A leucine at the end of a helix, ringed by binder side chains, marks this site on a 6-pyruvoyl tetrahydropterin synthase family protein from a Candidatus Lokiarchaeota archaeon.

Target sequence: MGFKVVVKDSEIKFSACHFLKEPLKCSRIHGHNYYVSVEIESNLDENHFVVDFIELKQIVKSIVKPLDHFVLVPKYSKDLKITEKNESVKVVTESNKKYMFPKCDVKFLPLEATTSEILAKYIHSKLKELLPNKLITVRIEESKSTTAVFSDDGP

Starting minibinder, 68 residues: SESNVFEVPVKERGKTEAAMRERAKAEAPRMAQRKYGKKNTTFEVRAALIDREGEIFTFLVLVIVRKN

Computed backbone of the complex, before any changes:
């Protein structure tokens, strides 16, 4: 058990669009404003801090910034056929829907899906590379009523 | 204000993530040395890949500055 710090700020956000595996509604291309908050747990340092709030805020903003204003495409999806040719990205779904995007509008992620749960895990992995000795929880909100969470110390 | 930690994004162009990570980690301490000086300081460096566009890798590099 240790002390906890939570950084939750309206500036820690990204706007992106994606398409999920069927059912029909979530499989249509759509977008969210994602708000990200991070909890860090550890013992206190010599100055009685868990972590510098200002630095943590900047780290999280830097991690999410490359996701902002893109179509998120999960490179390792089992359900999508993804091809890059010239300056275009073609995506074909299981139901044979076809999308064509300019390459510059697409962000490829090394992920099997772009659900908020998987995005939370992705952000967590980046924080863990930088803060390996901290217990880390990432929360992503798509709306006020829904939050996806990924944590080091699951049940 | 004085911080023992700072973060800096570093872009590297190359073929492999591993090689570009090492290059990014090497570059960031030089930036810290220009800001904080060399005397009686050491740096601990960590990096996370936060973006990739073709052969351009962007690492967020965390530099921890320690006075001896």
């Amino acid at each position: 058990m240790g002390f906890k710090v939570v950084v939750k700020d309206s500036e820690i956000k990204f706007s992106a669009c994606h398409f999920l595996k069927e059912p029909l509604k979530c499989s249509r291309i759509h977008g969210h404003n994602y708000y990200v908050s991070v909890e860090i747990e550890s013992n206190l340092d010599e100055n009685h801090f868990v972590v510098d709030f200002i630095e943590l805020k900047q780290i999280v903003k830097s991690i999410v910034k490359p996701l902002d204003h893109f179509v998120l495409v999960p490179k390792y999806s089992k359900d999508l056929k993804i091809t890059e040719k010239n300056e275009s990205v073609k995506v074909v779904t299981e139901s044979n829907k076809k999308y064509m995007f300019p390459k510059c509008d697409v962000k490829f992620l090394p992920l099997e899906a772009t659900t908020s749960e998987i995005l939370a895990k992705y952000i967590h992995s980046k924080l863990k590379e930088l803060l390996p000795n901290k217990l880390i929880t990432v929360r992503i909100e798509e709306s006020k009523s829904t939050t996806a969470v990924f944590s080091d110390d699951g049940p | 204000s004085e911080s023992n930690v700072f973060e800096v994004p570093v872009k590297e162009r190359g073929k492999t993530e591993a090689a570009m990570r090492e290059r990014a980690k090497a570059e960031a301490p030089r930036m810290a040395q220009r800001k904080y000086g060399k005397k009686n300081t050491t740096f601990e460096v960590r990096a996370a890949l936060i973006d990739r566009e073709g052969e351009i890798f962007t690492f967020l590099v965390l530099v921890i500055v320690r006075k001896n």

That leucine is target L130, and the binder meets it with R46 and A48 on strand 2 and L60 and L62 on strand 3. Elsewhere, binder R21 forms a salt bridge with target E129, while binder D51 and E53 pair with target K107. Every structure here is modelled, and every verdict on binding is a prediction drawn from those models, not a measurement. Each trial changes the template, meaning the best binder so far.

What happens when I50->F places an aromatic ring on strand 2?

Prediction: The modelled interaction gets weaker. I50 rests against target I63. The larger phenylalanine also reaches target P66 and K126, but the binder shifts, and its D51 and R46 lose their packing on target P66 and P132, respectively. The ring probably fits only by displacing its neighbours.

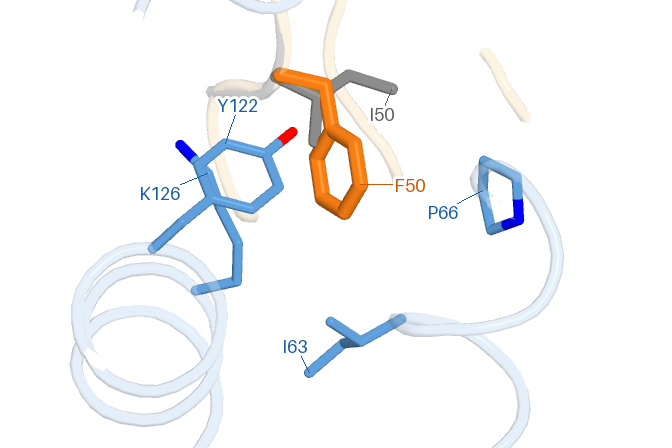
I50->F, with the old binder overlaid on the new pose, the old side chain gray, the new one orange, and target I63, P66, Y122 and K126 blue. The close-ups each come from a single predicted structure, whose polar contacts are dashed; a bond that most other predictions lack is treated as absent in the text.

How does I50->Y fare together with its strand 2 neighbour, D51->E?

Prediction: The predicted loss is large. The binder shifts again, and Y50 lies against target P66 and K126 instead of I63. Binder position 51 loses its hold on target P66 and K107, and binder E53 also parts from that lysine. Neither change is isolated, though both trials suggest that position 50 accommodates rings poorly.

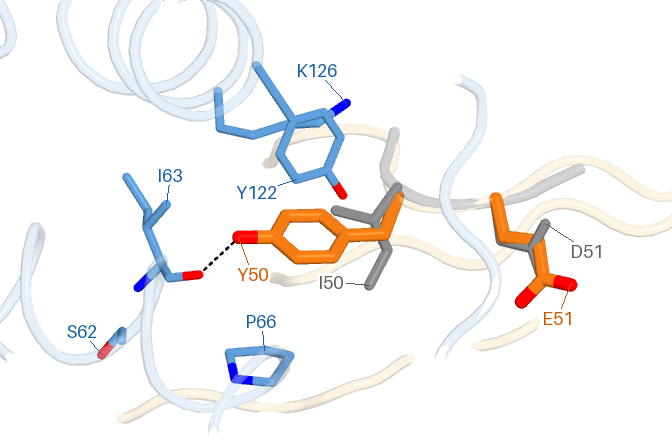
I50->Y and D51->E beside target S62, I63, P66, Y122 and K126.

What does adding a hydroxyl on strand 1, through F6->Y, do?

Prediction: Modelled binding is about the same. Neither ring makes steady contact with the target, so the hydroxyl seems to have nothing to engage there. The starting design remains the template.

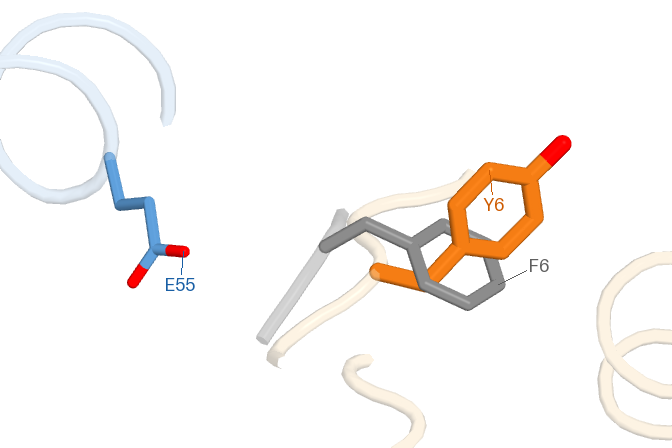
F6->Y, shown with target E55.

What follows from A48->K on strand 2 and L60->Y on strand 3?

Prediction: Expected binding is far weaker. In the template, A48 nestles against target K126, E129 and L130, and L60 covers target I59, S62 and L130. The variant cannot be placed reliably, so its contacts are unknown. Either larger side chain could crowd this closely packed area.

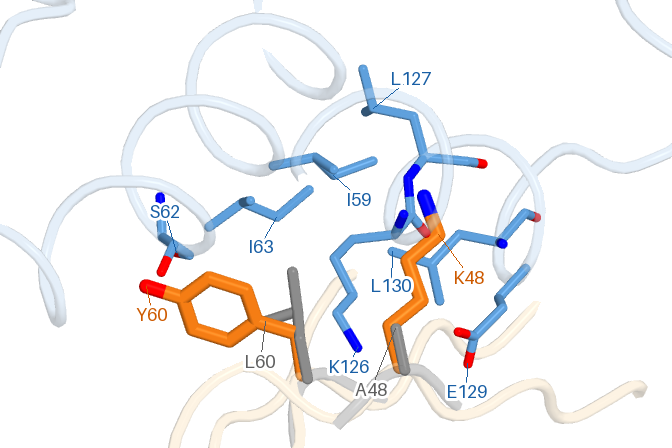
A48->K and L60->Y, overlaid on the template's pose, near target I59, S62, K126, E129 and L130.

How does the binder respond to S3->I and V5->L on strand 1?

Prediction: The pair is predicted to boost binding. S3 has no steady partner, whereas I3 makes a backbone hydrogen bond to target N47. V5 only grazes target E55, and the longer leucine packs against it. Larger nonpolar side chains may help seat this strand, although their shares cannot be separated. Both changes enter the template.

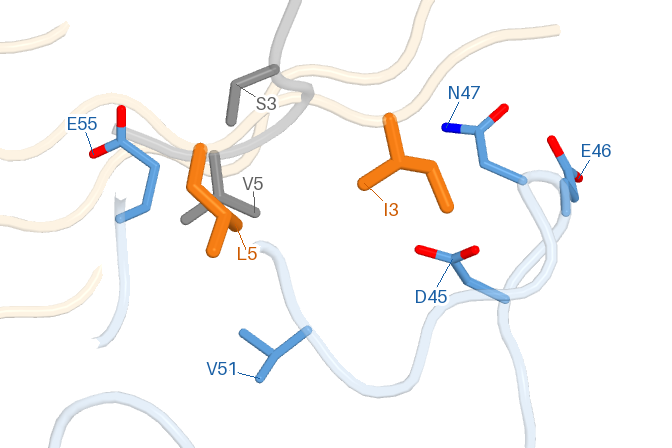
S3->I and V5->L beside target D45, E46, N47, V51 and E55.

What if A48->K comes with R66->E on strand 3?

Prediction: The modelled interaction gets much weaker. The template has A48 tucked against the target helix and R66 in a salt bridge with target E46, but the variant finds no dependable pose. Lysine may be too long for the alanine's space, and glutamate could repel target E46. Either could account for the result.

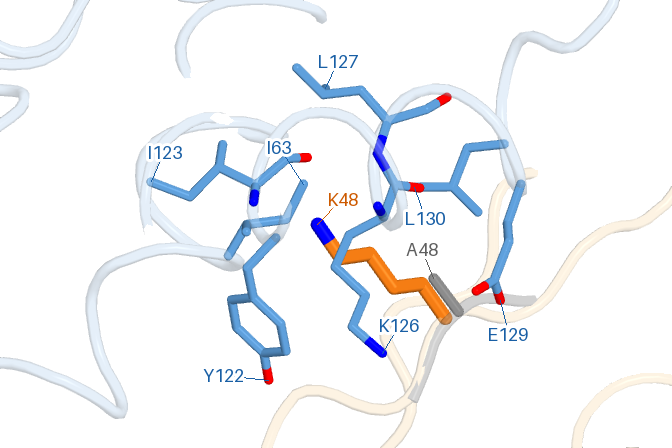
A48->K, overlaid on the template's pose, near target Y122, K126, L127, E129 and L130.

What is the effect of E22->A in helix 1?

Prediction: This is a predicted gain. Neither residue touches the target steadily, and binder S1 even loses a hydrogen bond to target E46, so the contacts do not explain it. Alanine's preference for helices might help the binder's own fold. A22 is carried forward.

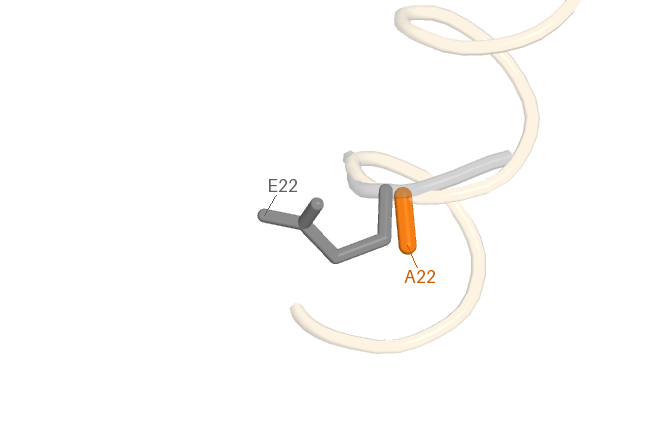
E22->A, with no target residue near enough to draw.

How do E7->R on strand 1 and L49->E on strand 2 perform?

Prediction: Together they are predicted to diminish binding. E7 packs against target Q58 and I59, close to the like charge of target E55. Arginine removes that repulsion but makes no lasting contact, and binder I3 moves from target D45, E46 and N47 to E55. Binder position 49 keeps its backbone hydrogen bond to target K126. Lost packing at position 7 may matter, though E49 could contribute.

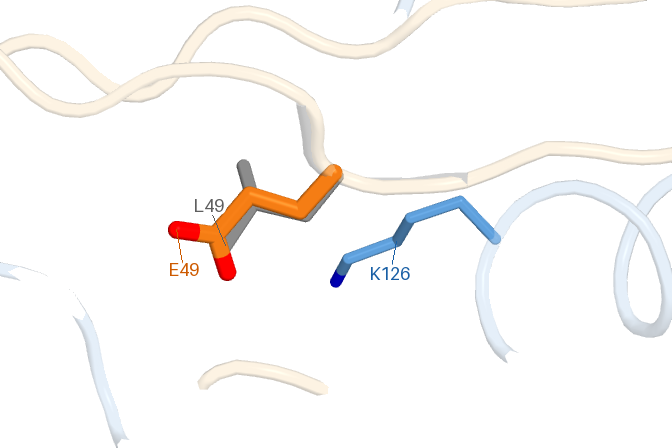
L49->E beside target K126.

What does A48->Y do on its own?

Prediction: Modelled binding is far weaker. Alanine's methyl group fits against target K126, E129 and L130, while the tyrosine variant has no trustworthy placement. This trial isolates position 48 and, in line with both lysine variants, suggests that it has room only for a small side chain.

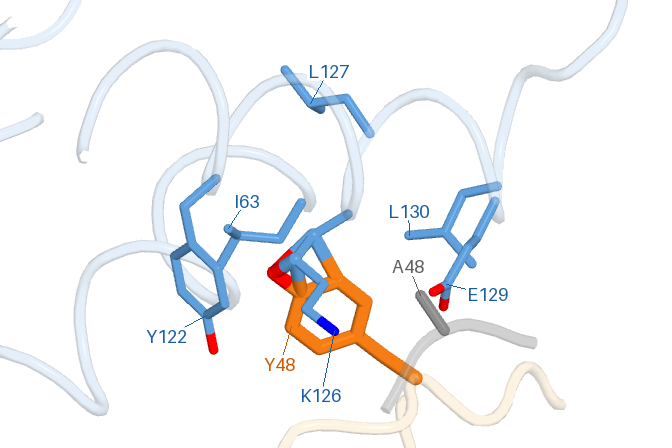
A48->Y among target I63, Y122, K126, L127, E129 and L130.

What comes of pairing L5->F on strand 1 with R66->N on strand 3?

Prediction: The result is a predicted loss. F5 keeps the leucine's contact with target E55 and adds I59, but the short, neutral N66 gives up the salt bridge to target E46. Binder I3 also leaves target D45, E46 and N47, and binder R52 approaches the like charge of target K75. These costs may outweigh the added packing.

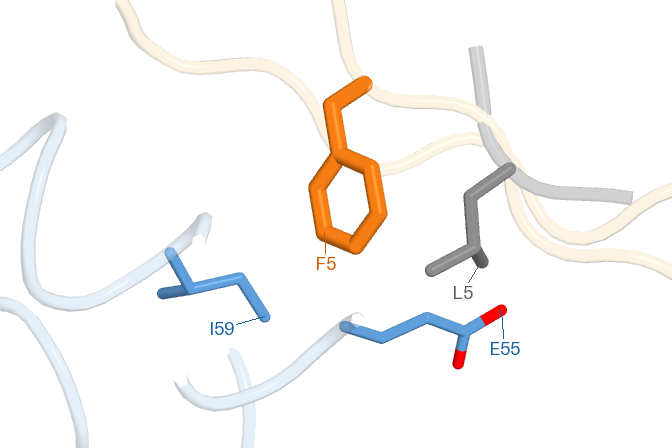
L5->F beside target E55 and I59.

What does S1->R do at the tip of the binder's chain?

Prediction: The modelled interaction is essentially unchanged. Serine brushes target E46, and arginine merely brushes target N47, forming no salt bridge. A chain end may be too mobile to hold a charge pair. The template keeps S1.

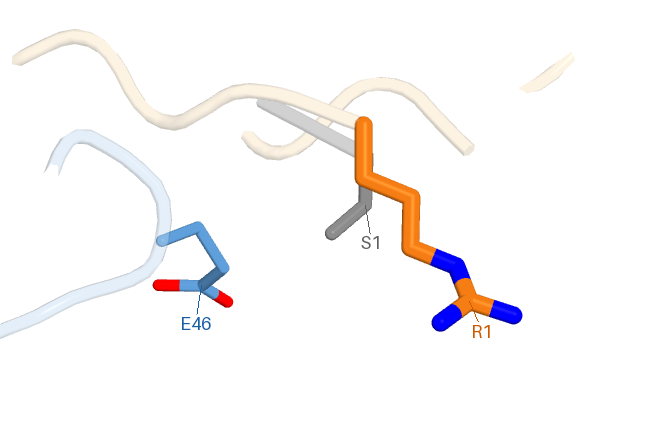
S1->R near target E46.

How do R21->K in helix 1 and L49->F on strand 2 compare with the template?

Prediction: Computed binding is weaker. K21 preserves the salt bridge to target E129, and F49 the backbone hydrogen bond to target K126, so the local contacts offer no explanation. Farther away, binder I3 trades target D45, E46 and N47 for E55, with no clear link to either change.

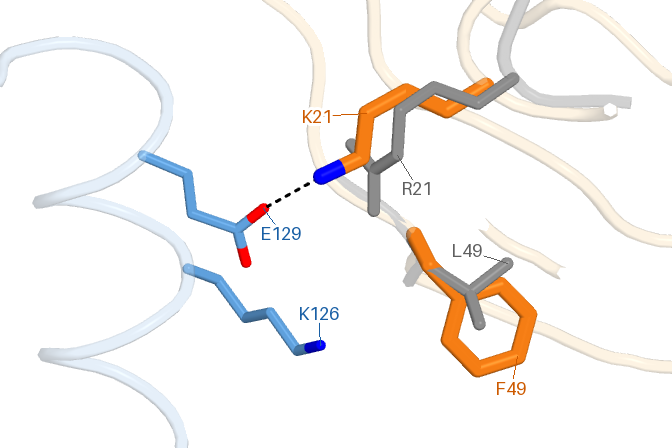
R21->K and L49->F with target K126 and E129.

What happens when S1->G removes the first side chain?

Prediction: Expected binding holds about level. Serine skims target E46, and glycine skims both E46 and N47. As with arginine, this position seems to contribute little, and the template stays as it is.

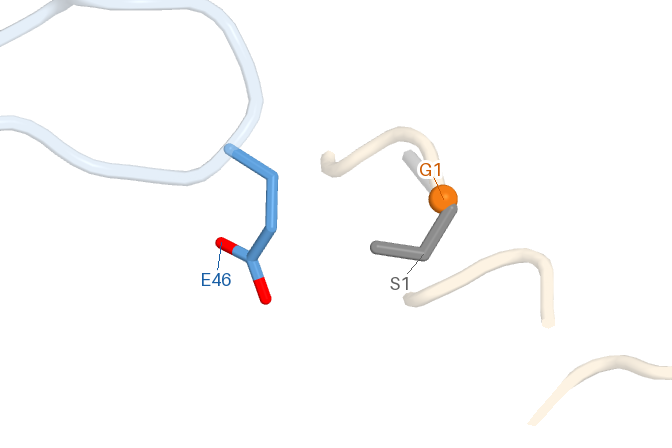
S1->G near target E46.

And what of S1->V combined with D51->E on strand 2?

Prediction: The modelled interaction weakens. Valine packs against target E46, which serine hardly reaches, while binder R66 loses its salt bridge to that residue. E51 retains the aspartate's contacts with target P66 and K107. Valine may displace a useful charge pair, or the longer acid may fit less comfortably.

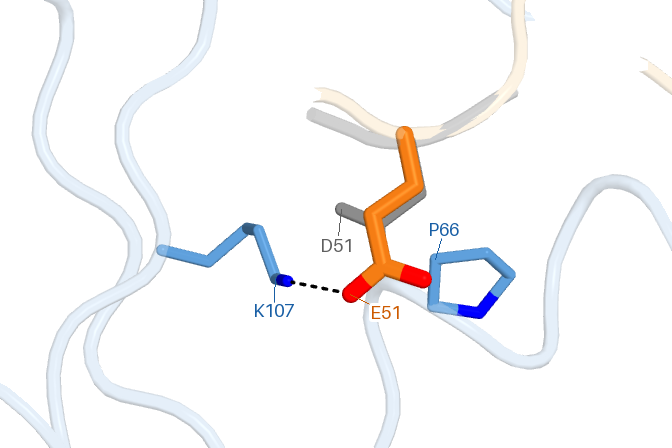
D51->E beside target P66 and K107.

What is the outcome of L62->T on strand 3?

Prediction: It is predicted to diminish binding sharply. Binder L62 lies against target L130, and with threonine the binder has no reliable pose. A shorter, polar side chain probably cannot replace this leucine-to-leucine packing, even though threonine generally suits strands.

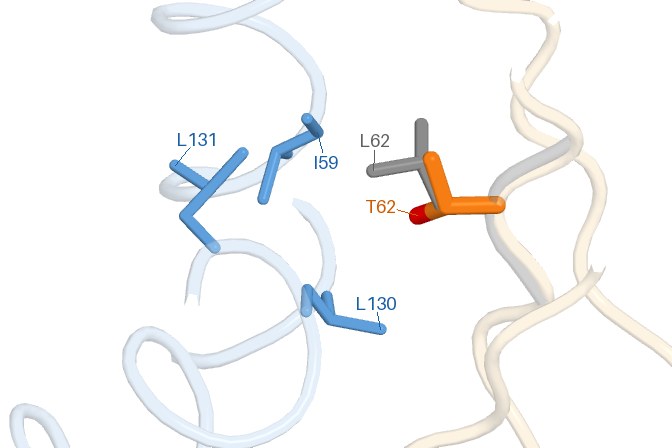
L62->T, overlaid on the template's pose, near target I59, L130 and L131.

What do E7->I on strand 1 and P29->L in helix 1 bring?

Prediction: The modelled interaction gets stronger. Isoleucine removes the negative charge beside target E55, packs against E55, Q58 and I59, and makes a backbone hydrogen bond to Q58. Binder I3 leaves target D45, E46 and N47 for F49, and binder L5 gains target F49 and V51. Position 29 has no steady target contact before or after, but replacing proline may stabilize the helix, so neither change takes sole credit. Both join the template.

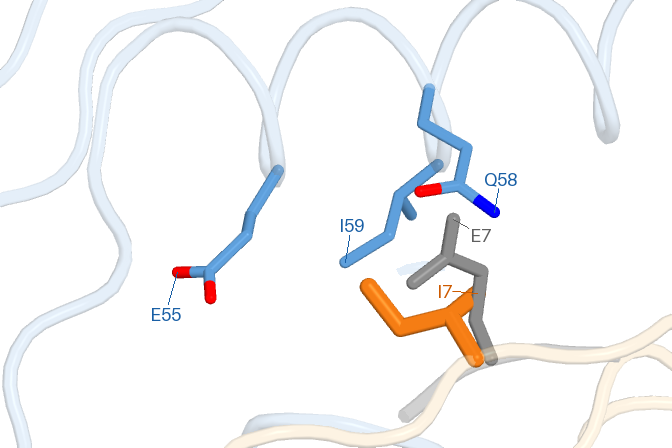
E7->I beside target E55, Q58 and I59.

How does L60->R on strand 3 turn out?

Prediction: A predicted loss follows. Arginine keeps the leucine's contacts with target S62 and L130 but loses I59, and binder I7 loses its packing and hydrogen bond with target Q58. A charged group seems a poor match for this largely nonpolar patch.

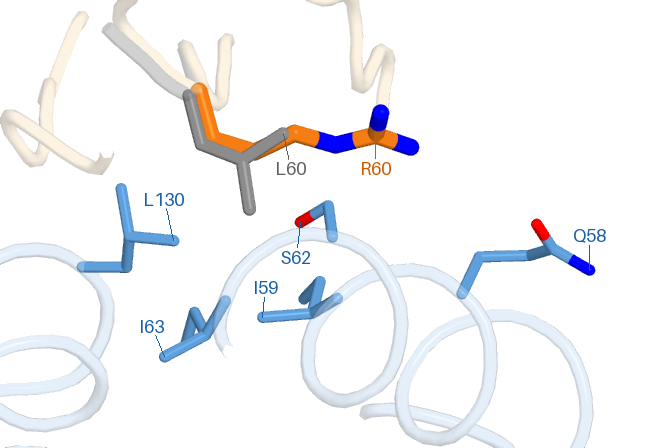
L60->R among target Q58, I59, S62, I63 and L130.

What happens with R46->W and A47->H, side by side on strand 2?

Prediction: Computed binding is much weaker. R46 lies along target F49, L130 and P132 and hydrogen bonds to the L130 backbone, while A47 scarcely meets target E129 and L130. The variant's placement is uncertain. Rigid tryptophan may be unable to copy arginine's reach and polar tip, but histidine could also interfere.

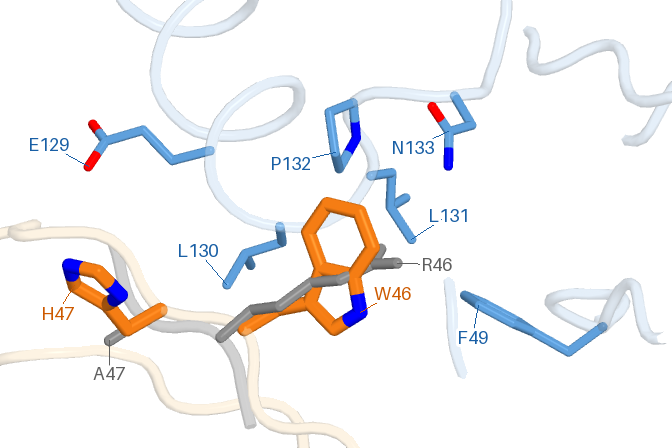
R46->W and A47->H, overlaid on the template's pose, near target F49, E129, L130 and P132.

The best design overall carries S3->I, V5->L, E7->I, E22->A and P29->L. Its predicted binding is far stronger than that of the start, and its interface is modelled with confidence.

Final sequence: SEINLFIVPVKERGKTEAAMRARAKAEALRMAQRKYGKKNTTFEVRAALIDREGEIFTFLVLVIVRKN

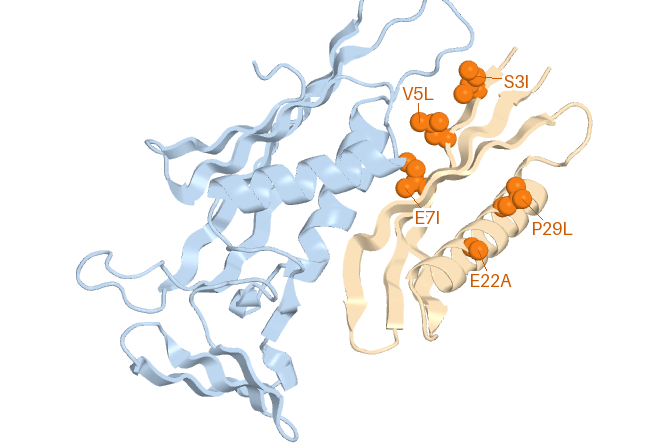
The whole final complex, with the target pale blue, the binder pale orange and the side chains that differ from the start as orange spheres.

The predictions favor a binder that fits closely around target L130, with a small alanine at position 48, leucines at 60 and 62, and probably an arginine at 46 to reach the target backbone. At binder position 50, isoleucine suits target S62 and I63 better than a ring does. Along strand 1, they favor aliphatic side chains at 3, 5 and 7, which cover target F49, V51, E55, Q58 and I59, with binder I64 also resting on target F49.

Around this packing, the favored design keeps its polar links: binder R21 to target E129, binder D51 and E53 to target K107, the backbone of binder L49 to target K126, and binder R66 to the backbone of target N47. None of these is tested alone. Helix-friendly residues at binder positions 22 and 29 may help indirectly.

The predictions argue against bulk at binder position 48, aromatic rings at 50, charge at 60 and a short polar residue at 62, and more tentatively against either charge at 7. An added contact is no guarantee of a predicted gain, especially when it unseats others.